# Nanobody variants against a PepSY domain-containing protein

The target was a PepSY domain-containing protein from Chloroflexota.

Target sequence: MSDEIKTAEKATVIAHSFIKKYRSFARPVKAIREDDAWLVDIDVGPLAAKIAKVKIDAKTGDILEYTIPA

Starting nanobody, numbered sequentially along the chain: EVQLVESGGGVVQPGGSLRLSCAASGFTLSSYDMYWYRQAAGIERELIASILPKGPLVYADSVKGRFTISRDNSENTMYLQMNSLRAEDTGLYYCVKGSGEDPFEPDPNAVWGQGTLVTVSS

Modelled complex:
Amino acid sequence: MSDEIKTAEKATVIAHSFIKKYRSFARPVKAIREDDAWLVDIDVGPLAAKIAKVKIDAKTGDILEYTIPA
Amino acid sequence: EVQLVESGGGVVQPGGSLRLSCAASGFTLSSYDMYWYRQAAGIERELIASILPKGPLVYADSVKGRFTISRDNSENTMYLQMNSLRAEDTGLYYCVKGSGEDPFEPDPNAVWGQGTLVTVSS
């Protein structure tokens, strides 16, 4: 198992697809690589910006953590 | 009968740590969405963290980096490690068993524990 996630675009697709299971509105904001993980910010608004954060294992593509926006 | 028993609450100074436990009986904890909720006086219950059978850990932004949810399947017990505690972390902490696959919201048939009180004061 192990198509490494090498681009922000791939990480964003993974995070967006996860969020869309639970939210009708999900707009990607940014993706940053930190060590062996991608950190993807997604706006789950829709009225006011609410930024959820998704941590993805860069080596496996598994979603490791999700942070509920405040 | 499904039962959830929280323990580990107490009084602690700001900056301190506590570890909450949720001992489950009547079901296999690792097969269900499990949650920690918090309720401060006069405030609606707040989802703090959840752990899914096969999925991500979920955290509220207010506790990210300070709290860690985990489970020990051999003990059928879920934990919440709370570090760098703050006054606003004061409240009743509930263990919750869901039956759906939504990491953000327990279903209407969710089972709630009695809660364990955490007080953070100087």
């Amino acid at each position: 198992m192990s198509d490494e996630i090498k681009t922000a675009e791939k990480a964003t697709v993974i995070a967006h697809s996860f969020i869309k299971k639970y939210r009708s509105f999900a707009r990607p904001v940014k993706a940053i690589r930190e060590d062996d993980a991608w950190l993807v910010d997604i706006d789950v608004g829709p009225l006011a910006a609410k930024i959820a954060k998704v941590k993805i294992d860069a080596k496996t593509g598994d979603i490791l953590e999700y942070t509920i926006p405040a | 009968e499904v039962q959830l028993v929280e323990s580990g609450g107490g009084v602690v100074q700001p900056g301190g740590s506590l570890r909450l436990s949720c001992a489950a009986s009547g079901f296999t904890l690792s097969s269900y969405d499990m949650y920690w909720y918090r309720q401060a006086a006069g405030i609606e219950r707040e989802l703090i963290a959840s752990i899914l059978p096969k999925g991500p850990l979920v955290y509220a932004d207010s506790v990210k980096g300070r709290f860690t949810i985990s489970r020990d399947n051999s003990e059928n017990t879920m934990y919440l490690q709370m570090n760098s505690l703050r006054a606003e972390d004061t409240g009743l902490y509930y263990c919750v068993k869901g039956s759906g696959e939504d990491p953000f919201e327990p279903d209407p048939n969710a089972v709630w524990g009695q809660g364990t009180l955490v007080t953070v004061s100087s």

All structures and binding outcomes were predicted from modeled complexes, and none was measured.

## L57D

The first mutant replaced L57 in the binder's CDR2, which formed backbone hydrogen bonds with target L64 and Y66. Of the two, the starting baseline and the L57D mutant, the better predicted binder was the baseline. The mutant could not be placed reliably on the target. Aspartate is a poor strand former and may have unsettled the backbone pairing.

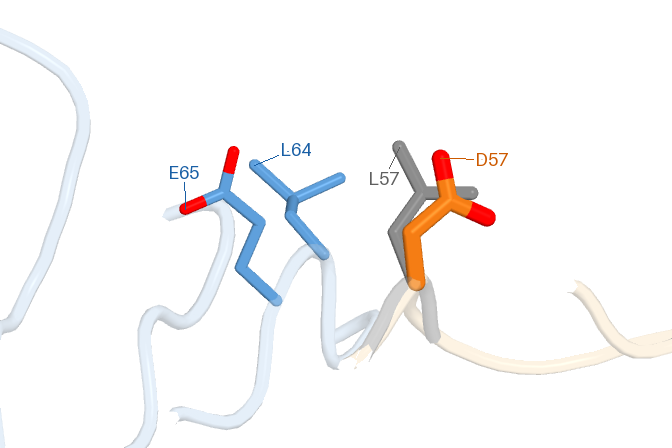
L57D laid onto the earlier design's pose near target L64 and E65, with the old side chain in gray, the new one in orange and target residues in blue. Dashes in these pictures mark polar contacts in a single prediction; a bond that most other predictions lack is treated as absent in the text.

## P56I

The neighboring CDR2 residue, P56, rested against target F18, I63 and E65. With P56I, the nanobody ended up binding better in the prediction, and this mutant became the baseline. I56 kept only the I63 contact, and binder D61 no longer packed against target T67. Since contacts were lost, the gain may have come from a compact, branched residue suiting the adjacent strand pairing better than proline did.

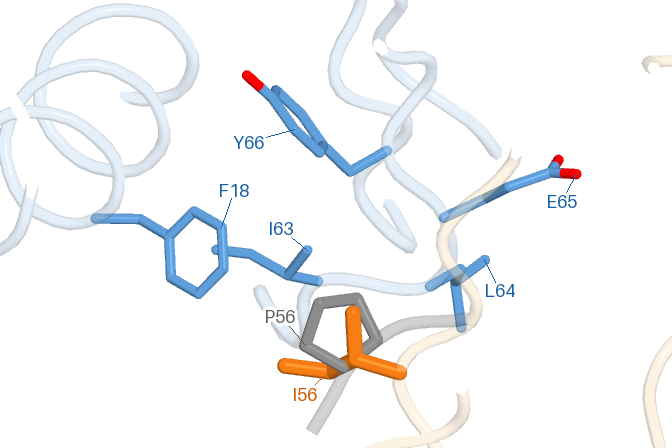
P56I with target F18, I63, L64, E65 and Y66.

## E105I

This edit put isoleucine in place of CDR3 residue E105, which had no consistent contact with the target. The E105I mutant was predicted to bind worse and was dropped. Its bound position was uncertain, so contacts offered no explanation. One possibility is that the loop's shape benefited from an acidic side chain here.

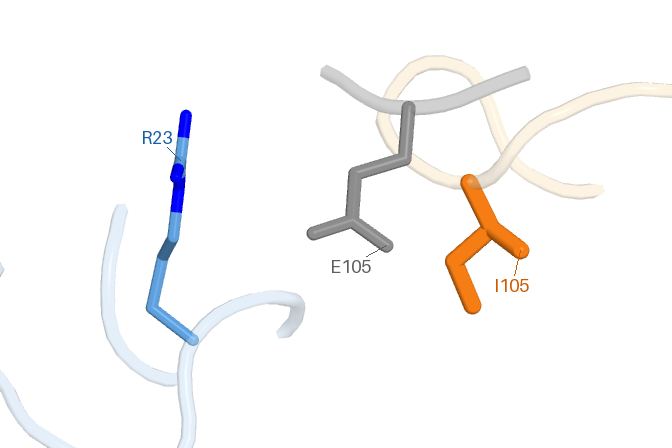
E105I with target R23.

## E105D

E105D shortened the same noncontacting side chain while preserving its charge. The predicted effect on binding was neutral, and the baseline kept E105. D105 likewise made no lasting contact with the target. Together with E105I, this suggested that charge or polarity mattered more at this position than length.

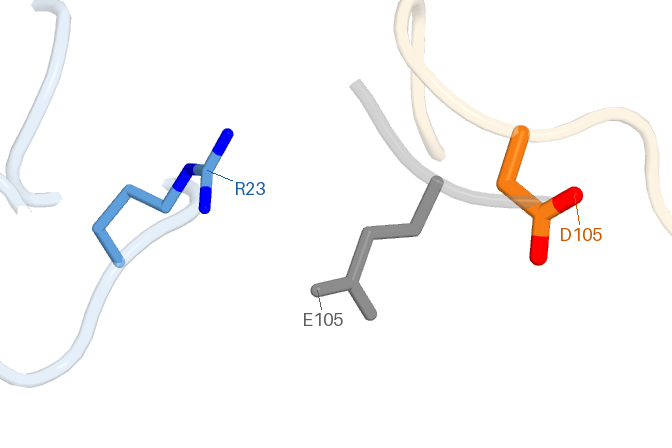
E105D with target R23.

## D102S

CDR3 residue D102, which only grazed target Y22, was changed to serine. Between the baseline and the D102S mutant, neither was clearly the better predicted binder, so D102 stayed. S102 made the same marginal contact with Y22. The negative charge appeared dispensable when another small, polar side chain took its place.

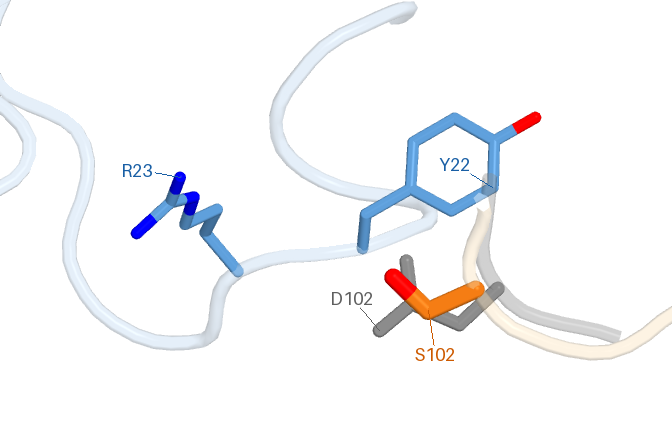
D102S with target Y22 and R23.

## F104Y

F104Y added a hydroxyl to a CDR3 ring that lay against target F18, Y22 and Y66. With this edit, predicted binding ended up far worse, and F104 was retained. No dependable bound arrangement emerged for the mutant. The ring sat among aromatic target residues, where burying a hydroxyl without a suitable hydrogen bond partner would probably be costly.

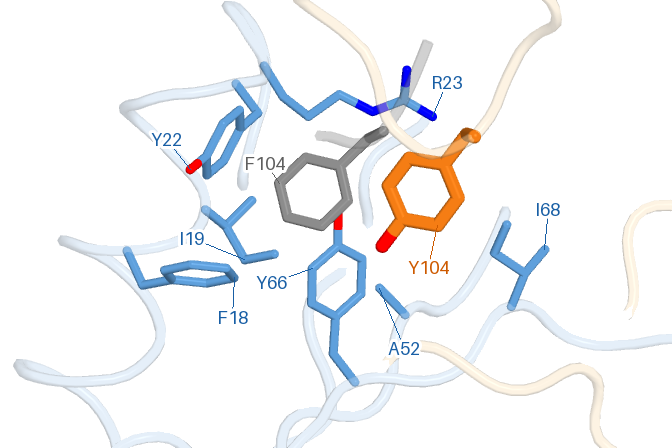
F104Y with target F18, I19, Y22, R23, A52, Y66 and I68.

## V58I

In CDR2, V58 packed against target Y66 and I68, and isoleucine extended it by one carbon. The V58I mutant was predicted to bind far better and became the baseline, now carrying P56I+V58I. I58 touched the same target residues. The larger side chain probably filled the hydrophobic space between them more completely, while keeping the beta branching that favors a strand.

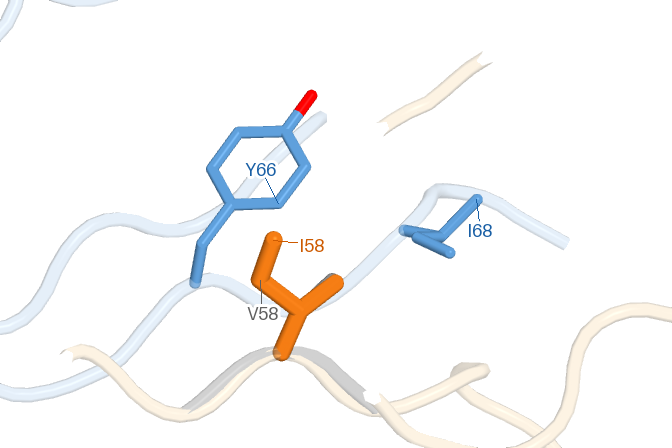
V58I with target Y66 and I68.

## D102G

D102G removed the CDR3 side chain at the edge of target Y22. Its computed effect on binding was strongly negative, and it was not carried forward. G102 still brushed Y22, while binder D61 lost a contact with target A70. Because serine had been tolerated, added loop flexibility or the loss of a polar group was a likelier cause than the loss of charge.

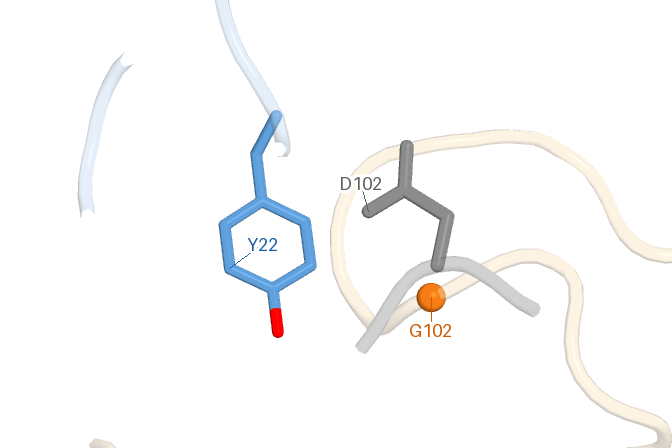
D102G with target Y22.

## D102W

Here a bulky tryptophan replaced binder D102, with its faint contact to target Y22. Of the baseline and the D102W mutant, the baseline was by far the better predicted binder. Modeling gave no trustworthy placement of the mutant. The indole may have been too large for the loop, and it could not accept hydrogen bonds as aspartate or serine can.

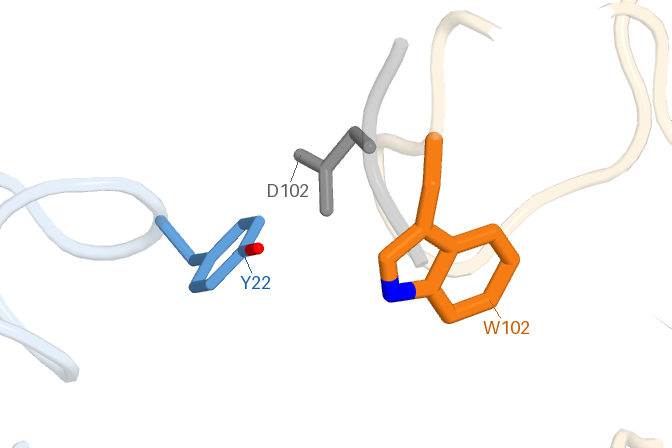
D102W with target Y22.

## Y59H

CDR2 residue Y59 was hydrogen bonded, backbone to backbone, with target Y66 and I68. With Y59H, the nanobody ended up a far worse predicted binder, and the baseline stood. H59 kept those backbone bonds, so the contacts did not explain the loss. The tyrosine ring may have supported the binder's strand in a way that the smaller, more polar histidine could not.

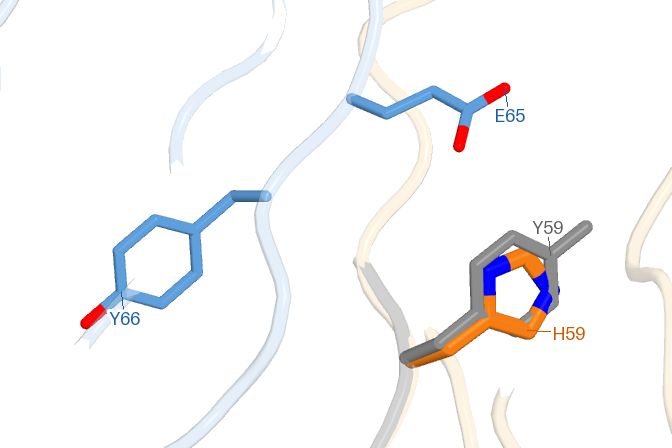
Y59H with target E65 and Y66.

## P103L

Leucine was substituted for P103, a CDR3 residue that sat against target Y22. The P103L mutant was predicted to bind far worse and was set aside. It had no well-defined position on the target. Proline probably both restrained the loop and offered a compact surface to the tyrosine ring, roles that a flexible leucine would fill poorly.

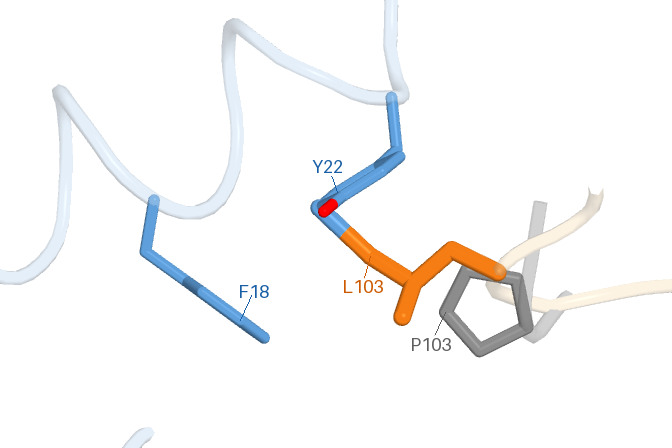
P103L with target F18 and Y22.

## E101R

E101R reversed the charge of a CDR3 residue that made only glancing contact with target Y22 in the baseline. The predicted effect was strongly negative, so E101 remained. The modeled complex was too uncertain to assign new contacts. The positive charge or longer side chain may have disturbed the loop, although this mutant could not separate those causes.

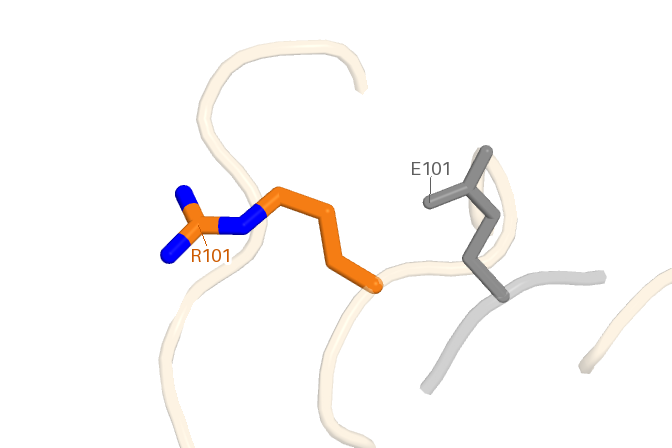
E101R, with no target residue close enough to be drawn.

## D102V

This mutant placed valine at binder position 102, where aspartate lightly touched target Y22. Of the two designs, the baseline was predicted to bind far better, and it was kept. The mutant could not be positioned with confidence. Valine is close to aspartate in size, so bulk alone seemed an insufficient explanation. The serine, glycine, tryptophan and valine results together pointed to a small polar side chain that helps shape CDR3.

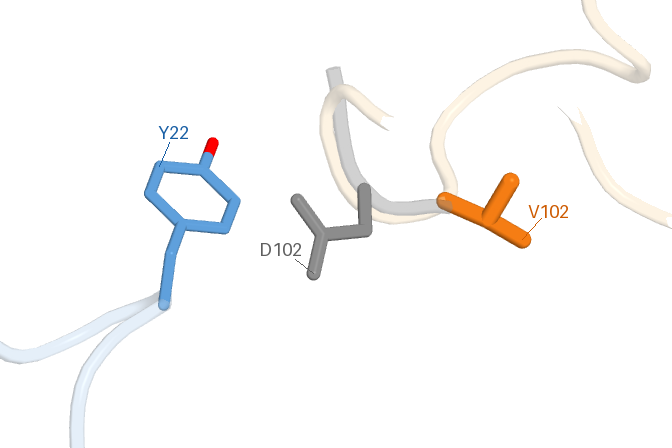
D102V laid onto the earlier design's pose, with target Y22.

## F104M

Methionine replaced binder F104, which in this baseline contacted target Y22 and Y66. With F104M, predicted binding ended up worse, and the edit was discarded. M104 nevertheless reached target F18, Y22, R23 and Y66, and binder E105 gained a salt bridge with target R23. These added contacts apparently did not make up for losing a rigid, nonpolar ring among the target's aromatic residues.

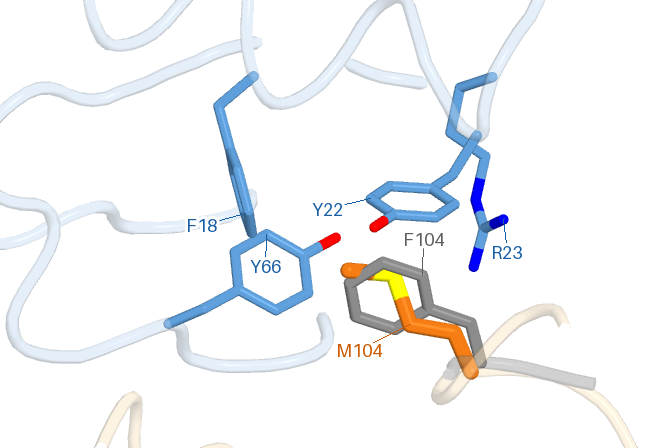
F104M with target F18, Y22, R23 and Y66.

## D33N

D33N neutralized a CDR1 residue that had no persistent contact with the target. The mutant was predicted to bind better and became the baseline, adding D33N to P56I+V58I. N33 made no steady contact either, leaving the gain unexplained by the interface. Removing the charge may have acted indirectly, perhaps by easing repulsion with the acidic CDR3.

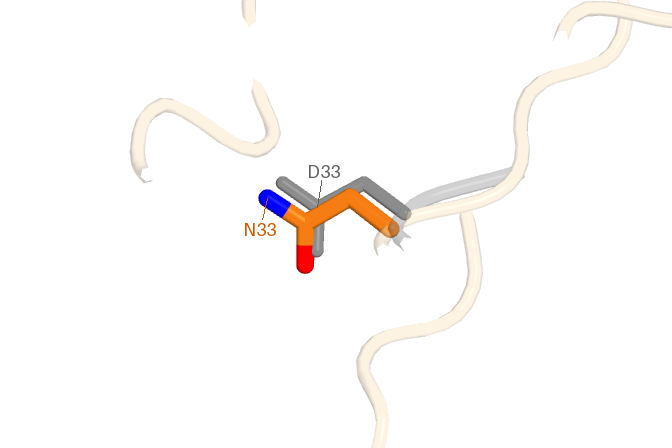
D33N, with no target residue near enough to be drawn.

## I56Y

Binder I56, which lay against target I63, was changed to tyrosine. The effect of I56Y on predicted binding was strongly negative, and I56 was kept. Y56 touched target F18 as well as I63, while binder L57 and D61 gained packing against target E65 and T67, respectively. The broader contacts did not account for the loss. Both proline and tyrosine reached F18 yet fared worse than isoleucine, suggesting that local shape mattered more than reach.

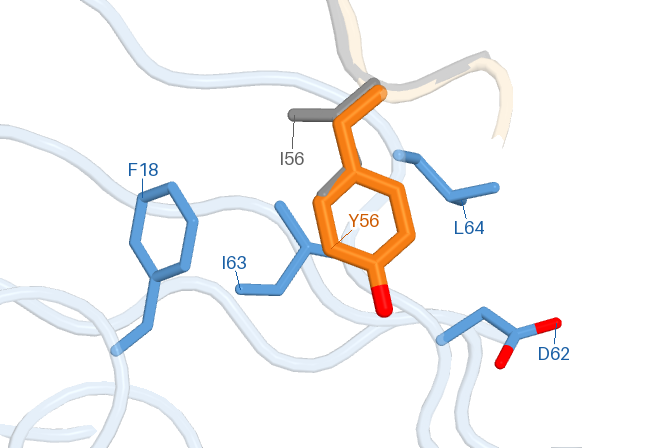
I56Y with target F18, D62, I63 and L64.

## D33N+P56I+V58I

The best design overall carried D33N+P56I+V58I. It was predicted to bind far better than the starting nanobody, and its interface was modeled with confidence. V58I gave the largest single improvement.

Final sequence: EVQLVESGGGVVQPGGSLRLSCAASGFTLSSYNMYWYRQAAGIERELIASILPKGILIYADSVKGRFTISRDNSENTMYLQMNSLRAEDTGLYYCVKGSGEDPFEPDPNAVWGQGTLVTVSS

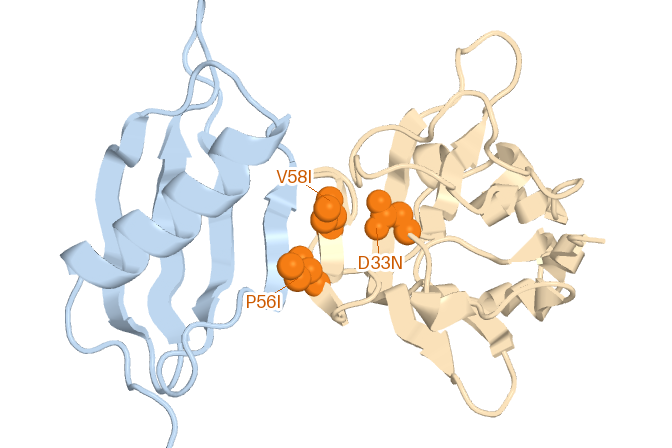
The final complex, with the target in pale blue, the binder in pale orange and side chains that differ from the start as orange spheres.

## What the predictions favored

The predictions favored a binder that paired its CDR2 backbone with the target strand from L64 to I68. Binder L57, Y59 and framework D61 supplied the backbone hydrogen bonds. Leucine at 57 and tyrosine at 59 were preferred to aspartate and histidine, respectively, so side chains mattered even where the bonds ran through the backbone. Isoleucine was the best residue tried at binder position 56, against target I63, and at 58, against target Y66 and I68. In the framework, L47 touched target I68 and K64 formed a salt bridge with target E65, although neither was varied.

In CDR3, the favored design set P103 against target Y22 and the nonpolar ring of F104 against target Y22, Y66 and I68. Binder positions with little or no contact also counted: the models preferred glutamate to arginine at 101, a small polar residue at 102, an acidic residue at 105 and asparagine to aspartate at 33.

The changes to avoid, by these predictions, were a bulky aromatic at 56, a hydroxyl or a flexible chain at 104, leucine in place of P103, and glycine or hydrophobic residues at 102. Touching more of the target was a poor guide, since both F104M and I56Y added contacts while weakening predicted binding.